# Side-chain replacements in a nanobody designed against a HicB-like antitoxin

The target is a Synergistales protein, or possibly one domain of it, annotated as a HicB-like antitoxin of a toxin-antitoxin system. The site combines strands bearing aromatic side chains with a neighbouring helical surface rich in acidic residues.

Target sequence: MKRGKDVRVYPALLSEEGTYVNVRFPDLPGCVTFGEGYADAIVSARDALGGHLLCLEEDRDPLPVPTPVGKLRPEEGEVTVLIDVRLDTLRKEESQKSVSKNVTIPRWLNELALEAHVNFSSTLQEALRERLGV

Starting binder, a 120-residue nanobody: QWQLVESGGGLVQAGGSLRLSCTASGFTLSGRLNAWYRQTAGNEREWVAFIRSDGLALYAKSVKGRFTISRDNAKNTVYLQMNSLKPEDTAVYYCATGTRPHLMDRMDHWGQGTPVTVSS

Folding the sequences together gives this model.
Amino acid sequence: MKRGKDVRVYPALLSEEGTYVNVRFPDLPGCVTFGEGYADAIVSARDALGGHLLCLEEDRDPLPVPTPVGKLRPEEGEVTVLIDVRLDTLRKEESQKSVSKNVTIPRWLNELALEAHVNFSSTLQEALRERLGV
Amino acid sequence: QWQLVESGGGLVQAGGSLRLSCTASGFTLSGRLNAWYRQTAGNEREWVAFIRSDGLALYAKSVKGRFTISRDNAKNTVYLQMNSLKPEDTAVYYCATGTRPHLMDRMDHWGQGTPVTVSS
């Protein structure tokens, strides 16, 4: 049996505004997004939900318990949709992203490196891996 | 080491136009949600416009049809074209960027702001 599947499901409330659909999550204040039509809004909602949950984990905040659909009180014009994310997959993807770092190097070294067409990113990564033994 | 720097603000007569620019250094704006907010004296910041990583834009009702948000990925810059300006548009304008391409309220980088004054 596979351990590590970490599927989280939260209700979203969708409402139309012209050609756009707005999305909010009642259990996650500030987790909001929008799309052009319902299909796009659902795709956008999944990304917003995943991102918000990862931010809560990064901040060491507890993930709220989802409100059961039957206890929701949608506003007029709101439609309830359940949005699922695989948090284990999202954590893995996030750990693999590149980050940018600002560094300062002597002008002469920079000029030499540019002349030699050095890839600064790969050179830095190689040096870090060597220093860290990875 | 991450920065957002706004420019293009100033004094303009009602009916006039301004173009605000926001250039990022130390990180890339592409793949992120980019936004403009504004703040008048004594009030909270309010969102003005959002642009998703795929280019879909959303505008506040008060500026729809007059303002246009756009992004130039090659220049790592987000713009706000403001036309038909009104005295009510007077505010300090801030650019912001989020951590996810679709998440509107989780902004992790903010500019210092550029003041815009619209005279009648």
């Amino acid at each position: 049996m596979k351990r590590g599947k970490d599927v989280r499901v939260y209700p979203a409330l969708l409402s139309e505004e012209g050609t756009y659909v707005n999305v909010r999550f009642p259990d996650l204040p500030g987790c909001v997004t929008f799309g052009e039509g319902y299909a796009d809004a659902i795709v956008s909602a999944r990304d917003a939900l995943g991102g918000h949950l990862l931010c809560l984990e990064e901040d060491r905040d507890p993930l709220p318990v989802p409100t059961p659909v039957g206890k929701l009180r949608p506003e007029e014009g709101e439609v309830t949709v359940l949005i699922d994310v695989r948090l284990d997959t999202l954590r893995k993807e996030e750990s693999q992203k590149s980050v940018s770092k600002n560094v300062t190097i002597p002008r002469w070294l920079n000029e030499l490196a540019l002349e030699a067409h050095v890839n600064f990113s790969s050179t830095l990564q190689e040096a870090l891996r060597e220093r860290l033994g990875v | 080491q991450w920065q957002l720097v706004e420019s293009g603000g100033g004094l303009v007569q009602a009916g006039g136009s301004l173009r605000l620019s926001c250039t990022a250094s130390g990180f890339t704006l592409s793949g992120r949600l980019n936004a403009w907010y504004r703040q008048t004296a004594g009030n909270e910041r309010e969102w003005v416009a959002f642009i998703r990583s795929d280019g879909l834009a959303l505008y506040a009702k008060s500026v729809k049809g007059r303002f246009t948000i756009s992004r130039d990925n090659a220049k790592n810059t987000v713009y706000l074209q403001m036309n038909s300006l009104k005295p009510e548009d007077t505010a300090v304008y801030y650019c912001a960027t989020g951590t996810r391409p679709h998440l509107m309220d989780r902004m992790d980088h903010w500019g210092q702001g550029t003041p815009v004054t619209v005279s009648s």

Numbering is sequential along each chain and follows no antibody scheme. All structures and binding effects described here are inferred by computation, and none is measured.

In the starting model, the binder's CDR2 loop covers target Y20 and F34, while CDR3 runs between the strand at target V32 and the helix carrying D47. Each trial modifies the reference, meaning the best design so far.

## Salt bridges and the rim of the site

Trial 1 makes the replacements A57->R/R106->Q. Binder A57 hydrogen-bonds through its backbone to target Y20, while R106 rests against target C55 and forms a salt bridge with D59. Grafting the pair onto the reference loosens its predicted grip on the target. The variant cannot be placed reliably, so its contacts are unknown. Losing the charge that pairs with target D59 may contribute, as may the extra bulk near Y20.

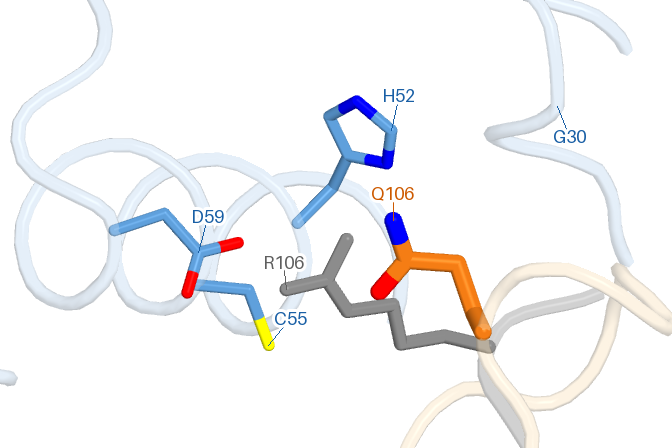
Binder R106->Q is overlaid on the earlier design's pose, with the old side chain gray, the new one orange and target G30, H52, C55 and D59 blue. Dashes in these pictures mark polar contacts in a single prediction; the description keeps to bonds found in a majority of the models.

Trial 2 tests R52->K. Binder R52 lies against target F34, hydrogen-bonds to its backbone and forms a salt bridge with D40. In essence, the replacement pushes computed binding downward. No dependable geometry emerges, but lysine retains the charge, which suggests that arginine's reach and its flat, hydrogen-bonding guanidinium group matter here.

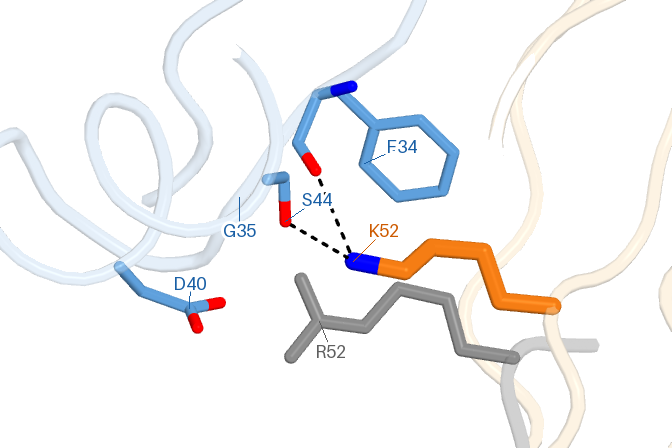
Binder R52->K is shown beside target F34, G35, D40 and S44.

Trial 3 combines G26->I/D105->G. Binder G26, in CDR1, grazes target S100, and D105 sits against target G30. Introduced into this binder, the pair is a predicted improvement for binding and becomes the reference. I26 makes no persistent target contact, whereas G105 forms a backbone-to-backbone hydrogen bond with target G30, and binder R52 gains a hydrogen bond to target S44. Glycine may let the loop settle closer while removing a negative charge near an acidic surface, although neither replacement is tested alone.

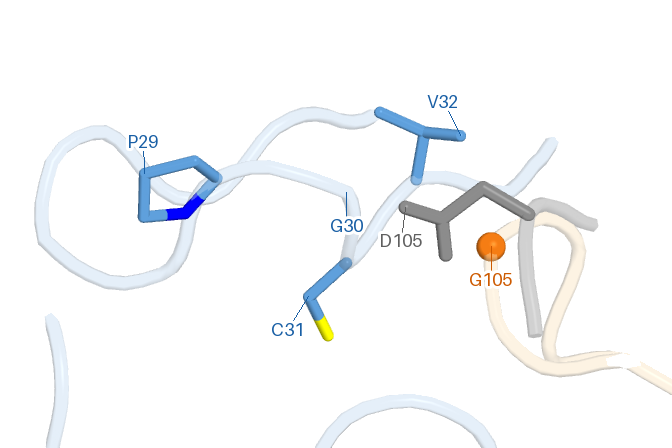
Binder D105->G is shown with target P29, G30, C31 and V32.

## The aromatic patch and the helical face

Trial 4 introduces L58->Y/H102->S. Binder L58 touches target F34. H102 fits against target S44 and D47, hydrogen-bonding to T33 and D47 through its backbone and to D47 through its side chain. One would expect this variant to bind far more weakly than the reference. Its position on the target is uncertain. Serine plausibly leaves the space of the histidine ring empty, and tyrosine may crowd target F34, but the effects cannot be separated.

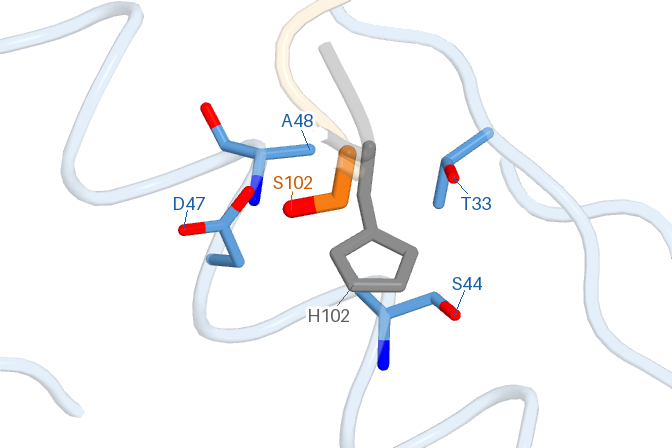
Binder H102->S is overlaid on the earlier design's pose among target T33, S44, D47 and A48.

Trial 5 examines A57->W/L103->I. Binder A57 supplies the backbone hydrogen bond to target Y20, and L103 nestles among target C31, A48, G51 and H52. The upshot is that predicted binding deteriorates sharply. The model yields no trustworthy contacts. Isoleucine branches nearer the backbone than leucine and may fit this hollow poorly, while tryptophan may be too large for its position.

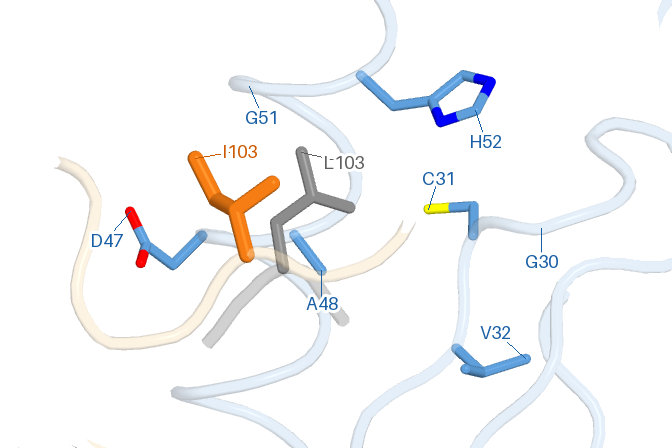
Binder L103->I is shown with target residues including C31, A48, G51 and H52.

Trial 6 applies L56->I/H102->Y. Binder L56 lies across target Y20, F34 and E36, while H102 contacts target T33, S44 and D47. Adding both replacements to the reference greatly loosens its modelled grip. The bound arrangement is unresolved, and this trial alone cannot distinguish the altered branching at position 56 from the larger ring at 102.

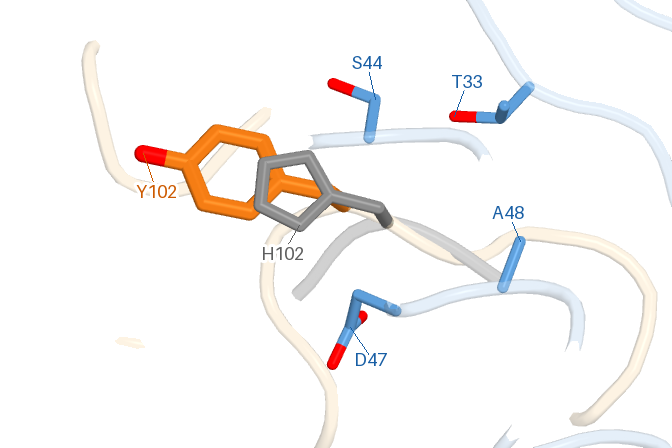
Binder H102->Y is overlaid on the earlier design's pose near target T33, S44, D47 and A48.

Trial 7 tests L56->K/L58->M. Both binder leucines touch target F34, and L56 also reaches Y20 and E36. Together, the replacements push predicted binding downward. New contacts cannot be assigned with confidence. Lysine brings a charge to a largely hydrophobic patch and methionine adds flexibility, so either might cover the aromatic rings less well.

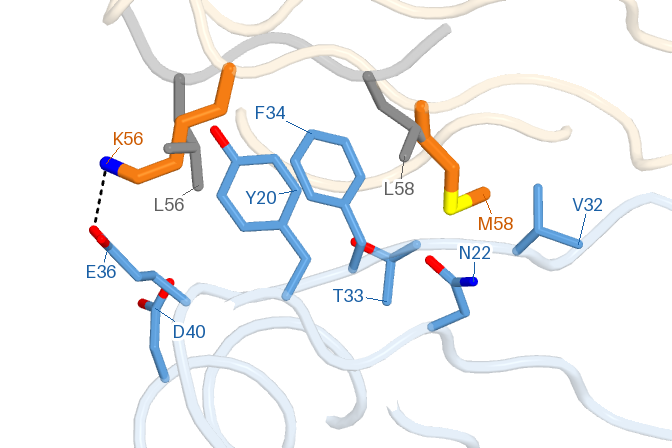
Binder L56->K/L58->M is shown with target residues including Y20, F34 and E36.

Trial 8 makes R100->N/L103->V. Binder R100 forms salt bridges with target D47 and E94, touches G51 and lies near the like-charged K97. Binder L103 fills the hollow between target C31 and H52. In this binder, the pair is a large setback for computed binding. No reliable complex is obtained, but asparagine cannot form salt bridges and valine is shorter than leucine, so both charge pairing and packing probably suffer.

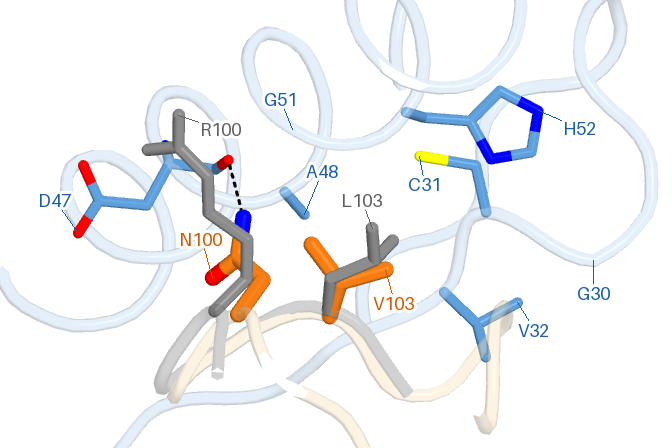
Binder R100->N/L103->V is shown with target residues including C31, D47, G51 and H52.

Trial 9 introduces L58->D at a binder leucine that leans on target F34. The variant is expected to bind more weakly than the reference. Although its placement is unclear, the likely cost is exchanging a hydrophobic contact for a short carboxylate that prefers water to an aromatic face.

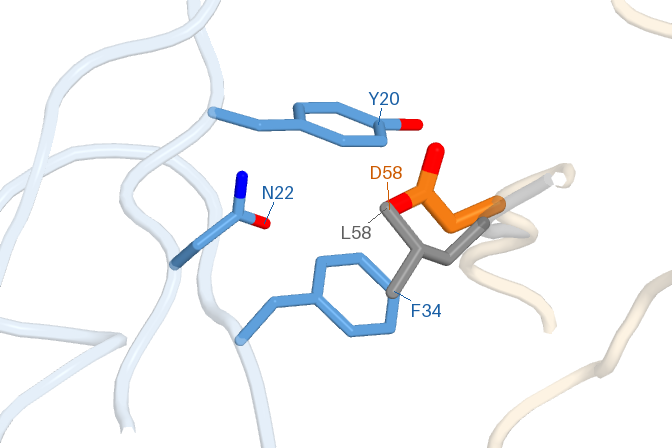
Binder L58->D is shown beside target Y20, N22 and F34.

Trial 10 combines P101->N/L103->H. Binder P101 rests on target D47, and L103 contacts target C31, A48, G51 and H52. The result is that modelled binding deteriorates markedly. The new contacts remain undetermined. Removing proline may relax the loop's shape, and a polar ring may suit the hollow less well than leucine.

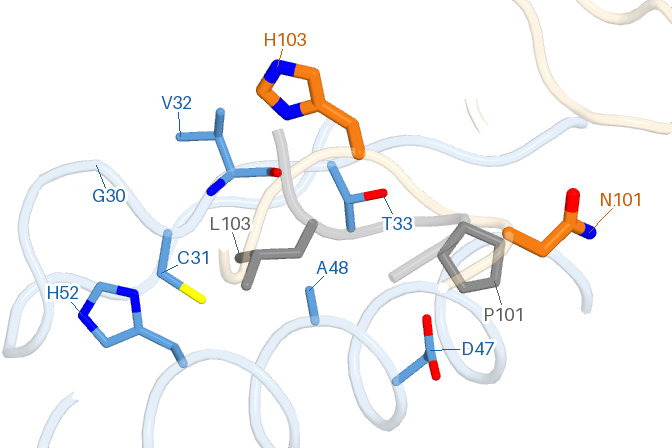
Binder P101->N/L103->H is shown with target residues including C31, D47, A48 and H52.

Trial 11 tests H102->Y alone. Binder H102 sits against target S44 and D47, with backbone hydrogen bonds to T33 and D47 and a side-chain hydrogen bond to D47. Grafting tyrosine onto the reference greatly improves its predicted grip, and this variant becomes the reference.

Y102 keeps the packing and backbone bonds but lacks the side-chain bond. Elsewhere, binder R52 loses its hydrogen bond to target S44, and binder D54 comes near the like-charged target D40. These contacts do not explain the gain, though the larger ring may cover the helix better. The result also directs suspicion in trial 6 toward L56->I.

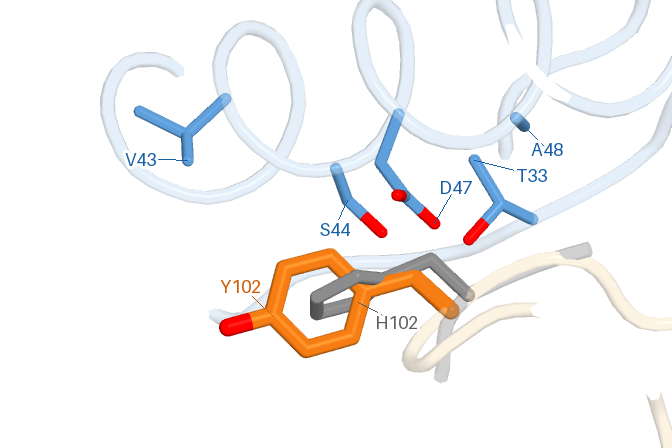
Binder H102->Y is shown with target T33, V43, S44, D47 and A48.

## The periphery and the strand edge

Trial 12 applies I26->G/T99->R. Binder I26 only brushes target S100 and N102, and T99 makes marginal contact with target C55 and K97. In short, the pair pushes computed binding upward and is carried forward as the reference. The restored G26 has no lasting target contact, while R99 forms salt bridges with target E58 and E94. A long cationic side chain reaching these acids is the likeliest explanation, although the trial does not isolate it.

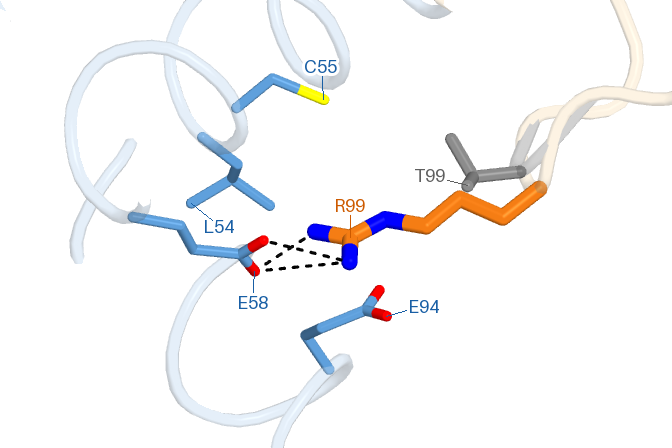
Binder T99->R is shown with target L54, C55, E58 and E94.

Trial 13 examines R52->K/Y102->Q. Binder R52 engages target F34 and D40, while Y102 lies against target S44 and D47 and bonds through its backbone to T33 and D47. Introduced together, these replacements are a major setback for predicted binding. The model settles on no convincing arrangement. Lysine is already unfavorable in trial 2, and losing the ring at position 102 may add to the penalty.

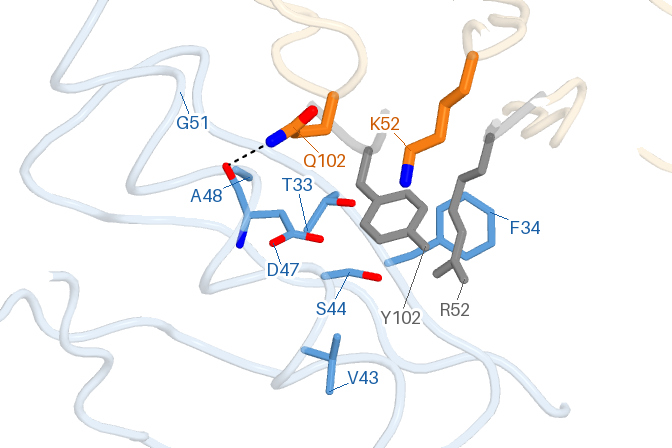
Binder R52->K/Y102->Q is shown with target residues including T33, F34, S44 and D47.

Trial 14 makes R52->T/G105->N. Binder R52 links the backbone of target F34 with the carboxylate of D40, and G105 now only skims target G30 and V32. One would expect much weaker binding from this variant than from the reference. Its contacts cannot be established. Threonine lacks arginine's length and charge, and asparagine may fit the loop less easily than glycine, so either could contribute.

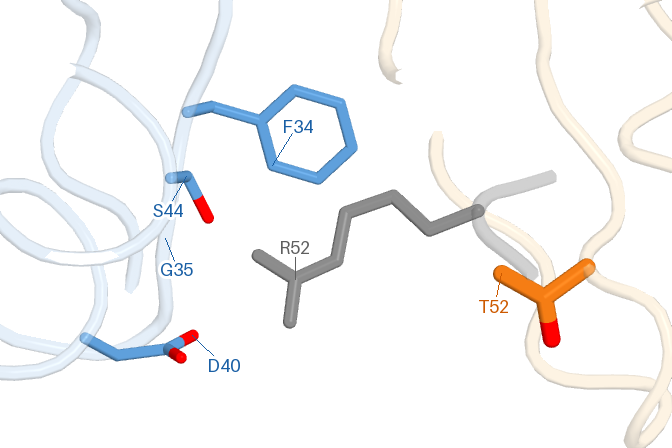
Binder R52->T is shown beside target F34, G35, D40 and S44.

Trial 15 tests L56->I alone. Binder L56 spreads over target Y20, F34, G35 and E36. The takeaway is that predicted binding deteriorates severely, so the reference stands. There is no dependable bound structure, but because the two residues are isomers, shape is the probable cause. This replacement could also account for the outcome of trial 6, where it may mask a favorable tyrosine.

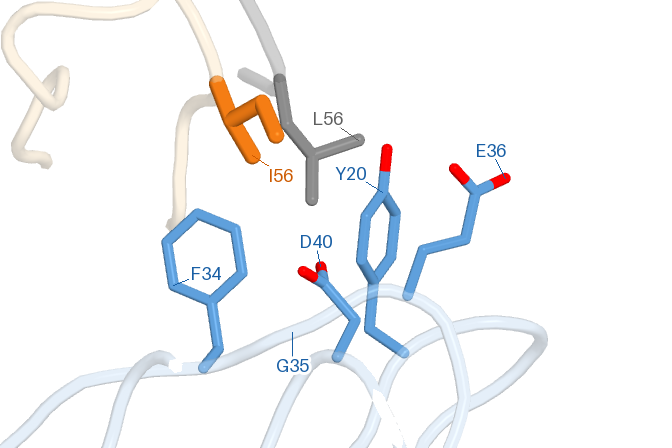
Binder L56->I is shown with target Y20, F34, G35, E36 and D40.

## The complete interface

The best design overall comes from trial 12 and differs from the start by T99->R/H102->Y/D105->G, with position 26 back at glycine. Its interface is modelled with confidence, and it is predicted to bind far better than the starting design.

Final sequence: QWQLVESGGGLVQAGGSLRLSCTASGFTLSGRLNAWYRQTAGNEREWVAFIRSDGLALYAKSVKGRFTISRDNAKNTVYLQMNSLKPEDTAVYYCATGRRPYLMGRMDHWGQGTPVTVSS

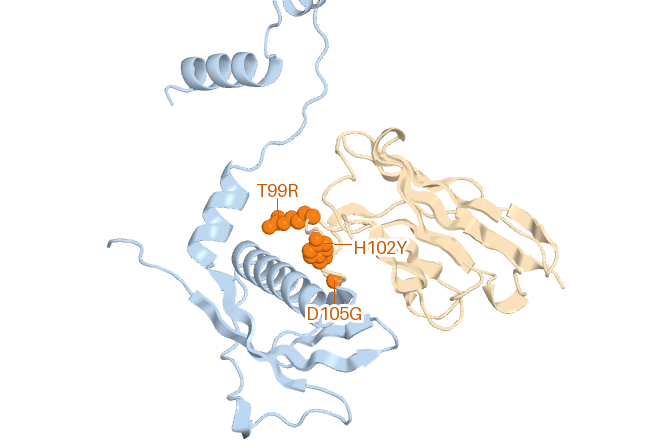
The whole final complex shows the target in pale blue and the binder in pale orange, with side chains that differ from the start as orange spheres.

On the strands, the predictions favor leucines at binder positions 56 and 58 over target Y20 and F34, and arginine at 52 to reach both the F34 backbone and D40. Binder A57 and M104 add backbone hydrogen bonds to target Y20 and V32, respectively, though A57 is never varied alone and M104 is untested.

On the helical surface, they favor tyrosine at binder position 102 against target S44 and D47. With less certainty, since the evidence comes from paired replacements, they favor proline at 101, leucine in the hollow at 103 and glycine at 105. The same caveat applies to the binder arginines at 99, 100 and 106, which together meet target D47, E58, D59 and E94.

The predictions argue against placing an acid on the aromatic patch and, more tentatively, against shrinking or neutralizing the CDR3 side chains that face the helices. They also warn against assuming that similar residues are interchangeable, since lysine at binder position 52 and isoleucine at 56 each weaken computed binding on their own.